Biochemist: The target is a bacterial DUF739 domain-containing protein: MIDVAKLKGKIAEKGTSQVKLAKILNITPKTFYDKMKKGVFTNIEIEMLVKELDIKNPMEIFFAD

The starting minibinder is: MNPEKLARNAIAHVEREGSADLILRLWLRAAAAQPPDVRREMTRQTREALREIAGFDTRTPGGRRRQRRVLRRMLLSLLRMLAAAA

Predicted starting complex, target first:
């Protein structure tokens, strides 16, 4: 149950992009877009996103209602 | 969001996955983003919870109940720490 809106907000706040994050996660931009649309990432992908976006409270984004 | 609800959601994830690994790893990364005193305390509490949970047999209902209790206390404490540090 990922809060995609908050995740998009973090991406904008850090001045990065979904394309750049896809490269970091070693997936295609299309795959990243699909994961954002579905709100589904693997555990490893979540760890990498929290690290790259410097997310202070990962619970609000990745364990939201 | 309500810290109680976040803790319940995280615990449900742990029980569905059969492992607390994601939650513990995410908290360690969250701790790394904090000032040194907050980082040290968040890390200490996370490691303490890991040590306690390592002693539980989570294939049994009793072991899972003890795991839930420890995780709930850790998560609420850490979420409070983050709120105070903001």
């Amino acid at each position: 149950m990922i809060d995609v809106a908050k995740l998009k907000g973090k991406i904008a706040e850090k001045g990065t992009s979904q394309v750049k994050l896809a490269k970091i996660l070693n997936i295609t931009p299309k795959t990243f877009y699909d994961k954002m649309k579905k709100g589904v990432f693997t555990n490893i992908e979540i760890e990498m996103l929290v690290k790259e976006l410097d997310i202070k409270n990962p619970m609000e984004i990745f364990f939201a209602d | 969001m309500n810290p109680e609800k976040l803790a319940r959601n995280a615990i449900a994830h742990v029980e569905r996955e059969g492992s607390a690994d994601l939650i513990l790893r995410l908290w360690l990364r969250a701790a790394a983003a904090q000032p040194p005193d907050v980082r040290r305390e968040m890390t200490r509490q996370t490691r303490e919870a890991l040590r306690e949970i390592a002693g539980f047999d989570t294939r049994t209902p009793g072991g899972r109940r003890r795991q839930r209790r420890v995780l709930r206390r850790m998560l609420l404490s850490l979420l409070r720490m983050l709120a105070a540090a903001a």

Structural biologist: All structures and binding outcomes here are computed predictions, not measurements.

Biochemist: If you try L6I in the binder, what outcome do you anticipate?

Structural biologist: A predicted improvement. Binder Leu6, in helix 1, rests against target Met59 and Glu60. Isoleucine keeps both and also reaches target Phe63, while binder Leu26 gains contact with target Met59. The different branching probably fits this hydrophobic patch better. L6I is carried forward.

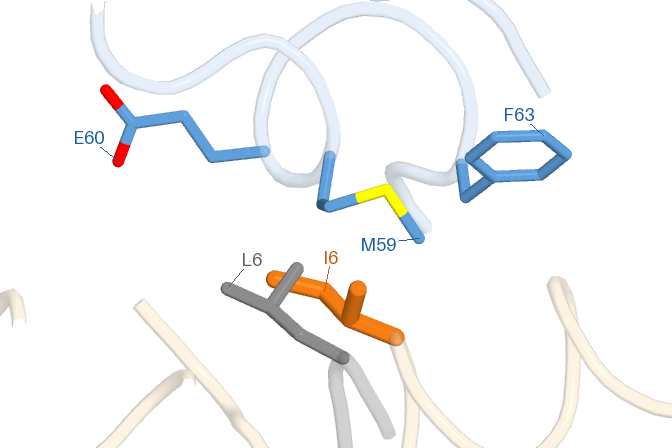
L6I beside target Met59, Glu60 and Phe63, with the old side chain gray, the new one orange and target residues blue. Throughout, dashed lines are the polar contacts of just the one model drawn; only those that persist from model to model count as bonds in the text.

Biochemist: If we add A30D to the best design so far, should it improve?

Structural biologist: No, expect a decline. Binder Ala30, in helix 2, grazes target Lys56 and Pro58. Aspartate meets target Asn57 and Met59, hydrogen bonding to the latter's backbone, but binder Ile23 and Leu26 lose that methionine. The new bond seems a poor exchange for hydrophobic packing.

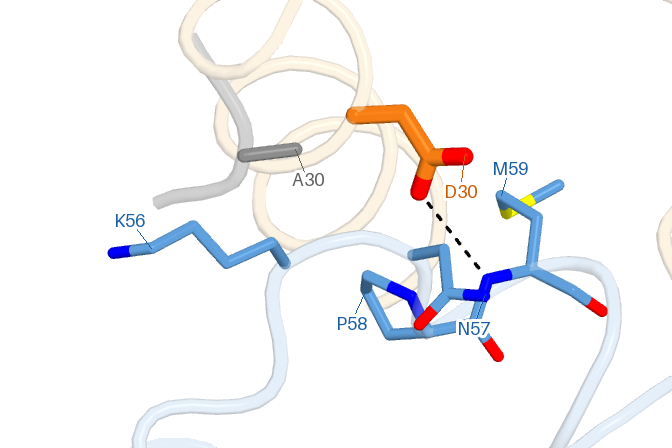
A30D with target Lys56, Asn57, Pro58 and Met59.

Biochemist: Does K5E push affinity up or down?

Structural biologist: Down, in the prediction. Binder Lys5, in helix 1, lies against target Asp65. Glutamate stays there, turning a complementary pair into neighboring negative charges that probably repel.

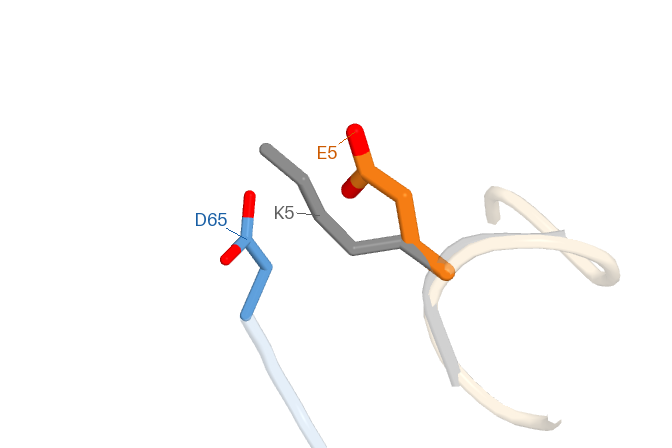
K5E with target Asp65.

Biochemist: What do you anticipate from L75W?

Structural biologist: A large predicted decline. Binder Leu75, in helix 4, only brushes target Met59. With tryptophan the binder cannot be placed reliably, so there are no contacts to interpret. The bulky ring may disrupt packing between the binder's helices.

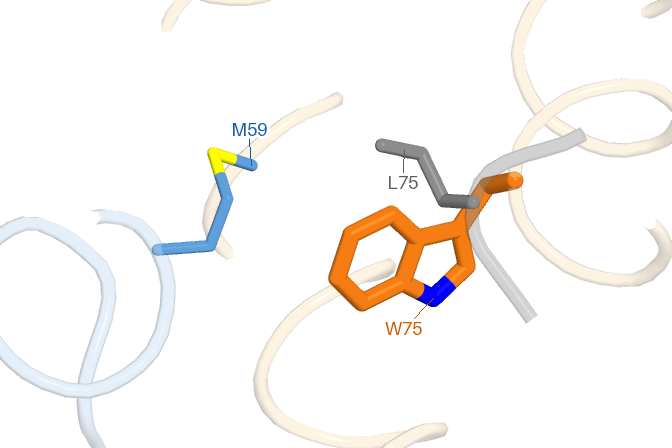
L75W with target Met59.

Biochemist: Should we expect I23G to help?

Structural biologist: No, expect a steep decline. Binder Ile23, in helix 2, nestles against target Met59 and Phe63, and the glycine variant has no dependable binding orientation. Removing the side chain probably leaves a hydrophobic gap and may loosen the helix.

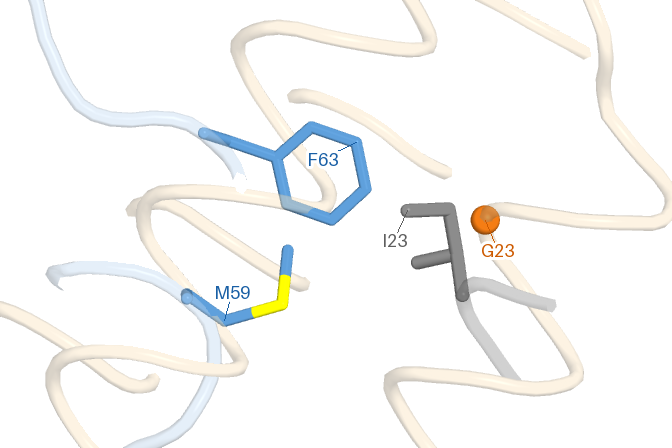
I23G, superimposed on the earlier design's pose, with target Met59 and Phe63.

Biochemist: Which way does R29D move affinity?

Structural biologist: Down, as modelled. Binder Arg29, in helix 2, lies along target Val50 and Lys51, whereas aspartate holds no lasting contact. Binder Leu26 also loses target Ile46 and Val50, although binder Glu17 gains target Thr42 and Asn43. Aspartate is probably too short to replace arginine.

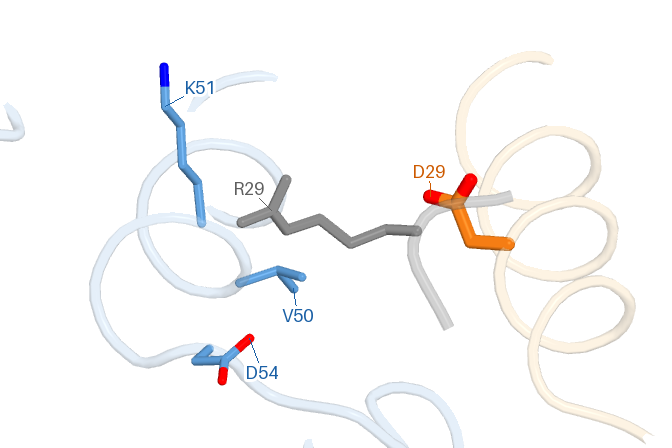
R29D with target Val50, Lys51 and Asp54.

Biochemist: What happens if you try L82I?

Structural biologist: Predicted binding declines. Either side chain at this helix 4 position only skims target Asn57, so the contacts don't explain the loss.

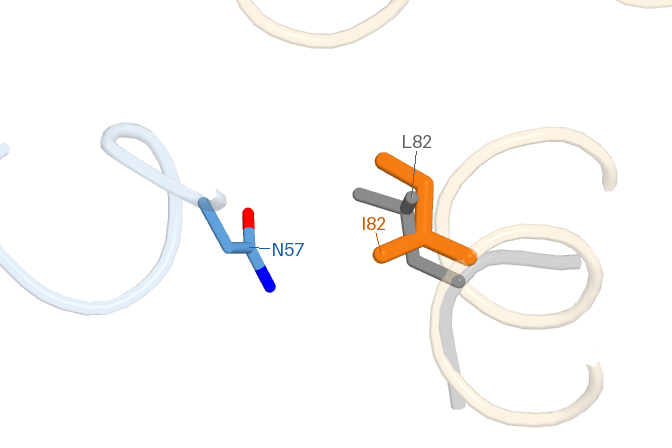
L82I with target Asn57.

Biochemist: Would L26E improve the binder?

Structural biologist: No, expect a large decline. Binder Leu26, in helix 2, sits among target Ile46, Val50, Pro58, Met59 and Phe63. Glutamate retains only the proline, and binder Ile6, Arg25 and Arg29 lose packing too. New hydrogen bonds from binder Glu17 and Arg29 to the target backbone don't compensate. A carboxylate is probably costly to bury on such a nonpolar surface.

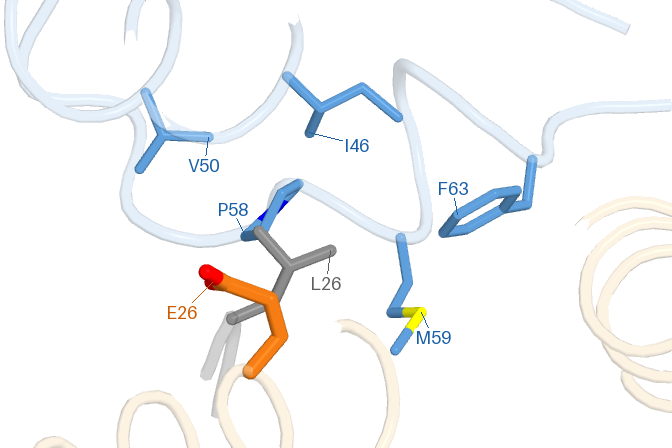
L26E with target Ile46, Val50, Pro58, Met59 and Phe63.

Biochemist: I'd welcome your opinion on whether R29N raises or lowers affinity.

Structural biologist: It lowers predicted affinity. Asparagine gives up the arginine's packing against target Val50 and Lys51 and finds no stable partner. Since a neutral replacement also falls short, lost reach explains both rounds at this position better than negative charge alone.

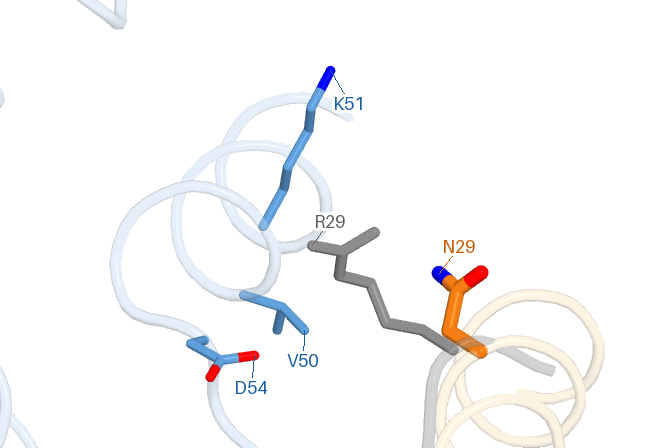
R29N with target Val50, Lys51 and Asp54.

Biochemist: What outcome would you expect from L26W?

Structural biologist: A large computed decline. Tryptophan keeps most of the leucine's partners but loses target Val50. Binder Arg25 stops packing against target Glu47, and binder Arg29 against target Val50 and Lys51, though binder Glu17 gains a hydrogen bond to the target backbone. The large ring may nudge helix 2 out of position.

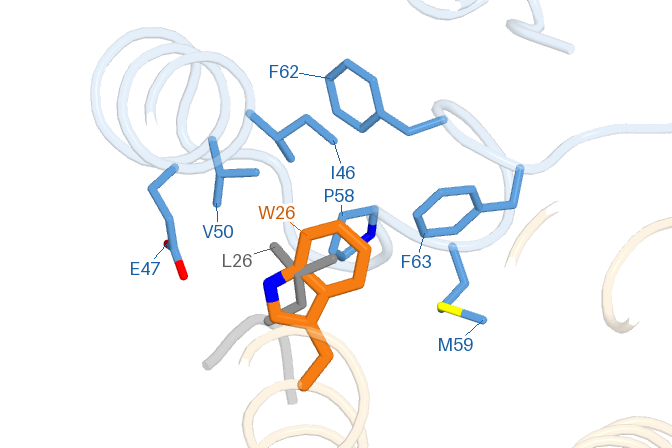
L26W with target Ile46, Glu47, Val50, Pro58, Met59, Phe62 and Phe63.

Biochemist: If we introduce L26F, should binding improve?

Structural biologist: No, expect a sharp drop. Phenylalanine touches the same target residues as leucine, while binder Arg29 trades target Lys51 for a salt bridge with target Asp54. That hardly explains so large a loss, though a flat ring may fit less well than leucine's branched tip.

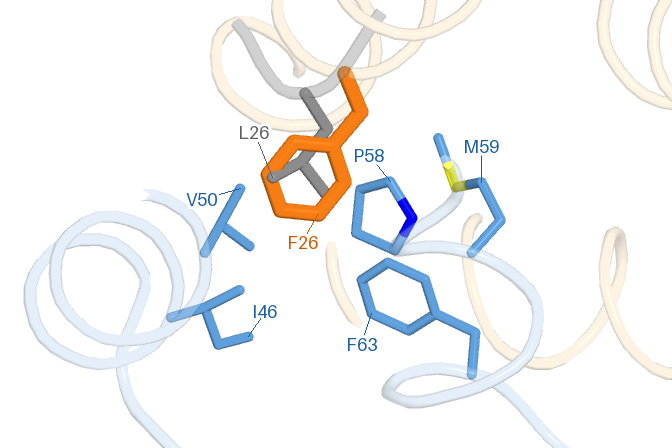
L26F with target Ile46, Val50, Pro58, Met59 and Phe63.

Biochemist: Does H13W send affinity up or down?

Structural biologist: Down, by prediction. Binder His13, in helix 1, hydrogen bonds to target Asn43 and leans on target Phe63. Tryptophan touches both but lacks the hydrogen bond, which its extra surface apparently cannot replace.

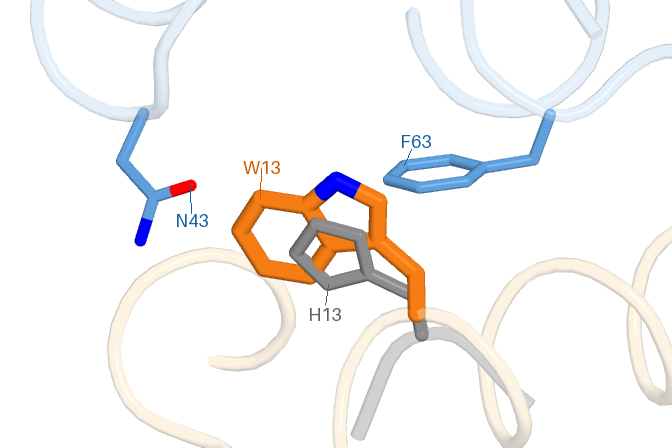
H13W with target Asn43 and Phe63.

Biochemist: What would N9E do to binding?

Structural biologist: It is predicted to weaken it. Binder Asn9, in helix 1, hydrogen bonds to the backbone of target Phe63 and Ala64. Glutamate still touches the phenylalanine but loses those bonds. An amide can both donate and accept hydrogen bonds, which probably suits this loop better than a longer side chain that only accepts.

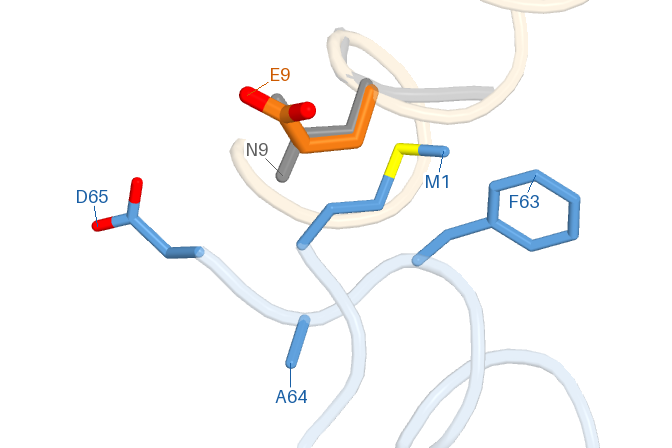
N9E with target Met1, Phe63, Ala64 and Asp65.

Biochemist: Should we expect a gain from W27M?

Structural biologist: Yes, a large improvement is expected. Binder Trp27, in helix 2, presses against target Met59, as does its replacement. Binder Arg29 gains a salt bridge to target Asp54 and leaves target Lys51, while binder Leu26 loses target Ile46. A slimmer, flexible side chain may let the surfaces settle together. The salt bridge alone is an unlikely explanation, since L26F produces it too. W27M joins L6I in the best design so far.

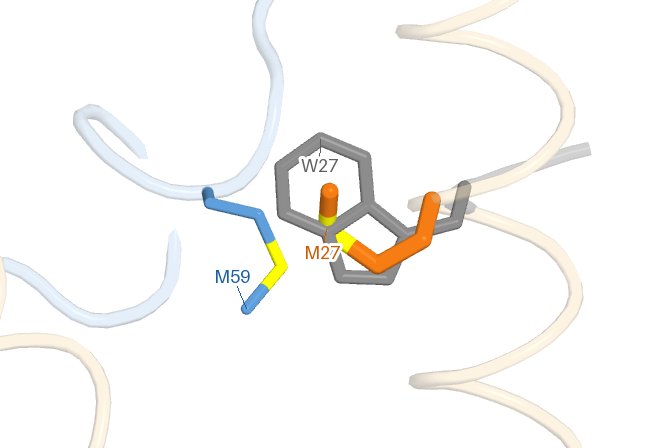
W27M with target Met59.

Biochemist: In which direction does A10L push affinity?

Structural biologist: Downward, as computed. Binder Ala10, in helix 1, sits against target Phe63. Leucine also reaches target Met59, but binder Ile23 and Leu26 lose that residue, just as with A30D. The added bulk probably displaces better contacts.

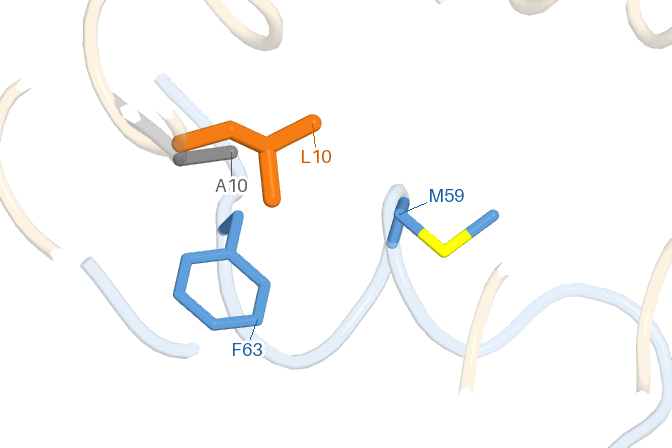
A10L with target Met59 and Phe63.

Biochemist: If you try A30S, what do you anticipate?

Structural biologist: Essentially no predicted change. Alanine lightly touches target Lys56 and Pro58, and serine adds only glancing contact with target Asn57 and Met59. A small side chain seems sufficient, and the binder keeps Ala30.

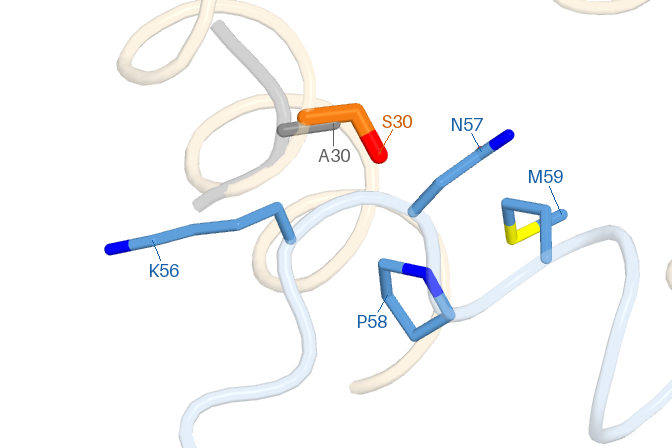
A30S with target Lys56, Asn57, Pro58 and Met59.

Biochemist: Would introducing L78G improve the binder?

Structural biologist: Yes, improvement is expected. Neither leucine nor glycine at this helix 4 position makes sustained contact with the target, so the contacts offer no explanation. The effect may come through the binder's own packing. The mutation is kept alongside L6I and W27M.

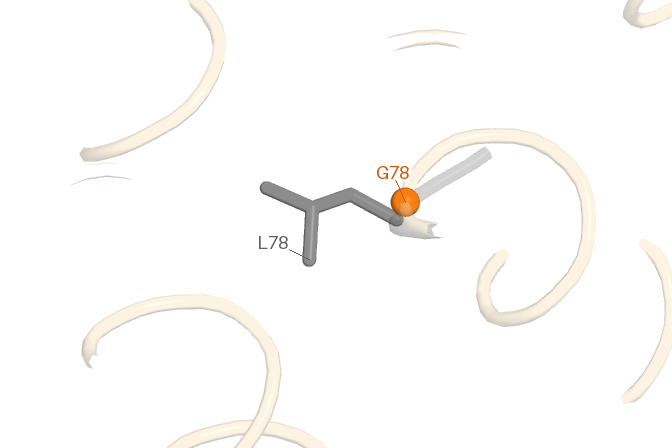
L78G, with no target residue close enough to be drawn.

Biochemist: Does L26I move affinity up or down?

Structural biologist: Far down, in the prediction. Binder Leu26 now contacts target Val50, Pro58 and Met59. Isoleucine loses the valine, and binder Ile23 loses the methionine, although binder Glu17 gains a hydrogen bond to the backbone of target Asn43. With size unchanged, shape is the likely cause, since isoleucine branches nearer the backbone.

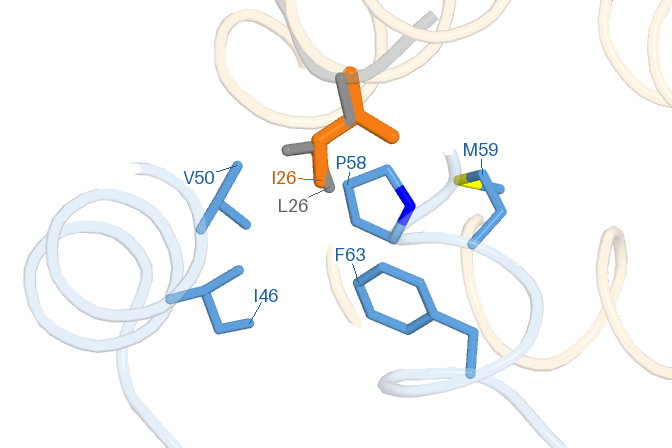
L26I with target Ile46, Val50, Pro58, Met59 and Phe63.

Biochemist: What outcome do you foresee for H13L?

Structural biologist: A predicted decline. Leucine keeps target Phe63 but cannot make the histidine's hydrogen bond to target Asn43. Binder Leu26 regains target Phe63, while binder Lys5 loses its salt bridge to target Asp65. Together with H13W, this suggests that the hydrogen bond matters.

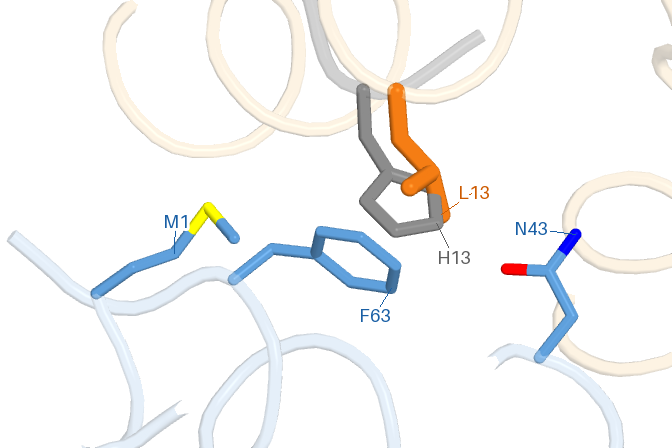
H13L with target Met1, Asn43 and Phe63.

Biochemist: Which design is best overall?

Structural biologist: The one carrying L6I, W27M and L78G, which has a confidently modelled interface and is predicted to bind far better than the start: MNPEKIARNAIAHVEREGSADLILRLMLRAAAAQPPDVRREMTRQTREALREIAGFDTRTPGGRRRQRRVLRRMLLSGLRMLAAAA

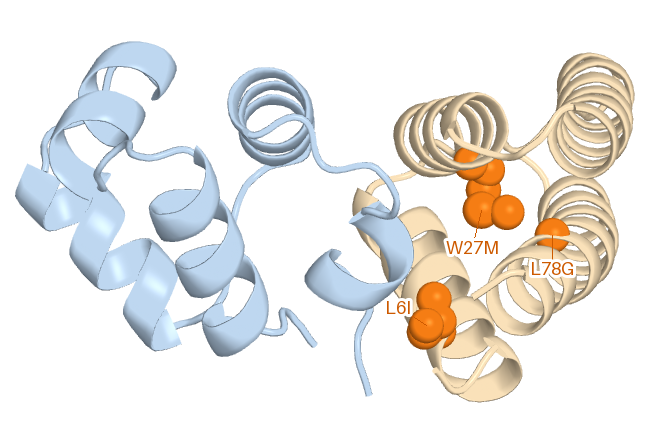
The final complex, with the target pale blue, the binder pale orange and the L6I, W27M and L78G sites as orange spheres.

Biochemist: What does this target want from a binder?

Structural biologist: The predictions favor closely fitted hydrophobic side chains around target Met59 and Phe63, extending to Val50 and Pro58. The binder supplies Ile6, Ala10, Ile23, Leu26 and Met27, plus Leu79, which no round tests. Position 26 looks especially demanding, as every replacement tried for leucine fares far worse.

Around that core, they favor binder Asn9 hydrogen bonding to the target backbone, binder His13 bonding to target Asn43, a positive binder Lys5 beside target Asp65, and the long binder Arg29 reaching target Val50 and Asp54. Binder positions 10 and 30 do best small, and glycine is preferred to leucine at 78 for reasons that remain unclear.

They disfavor acidic residues at binder positions 5, 9, 26, 29 and 30, glycine at 23, and bulky rings at 26, 27 and 75. Above all, they favor preserving the packing of binder Ile23 and Leu26 over adding contacts that disturb it.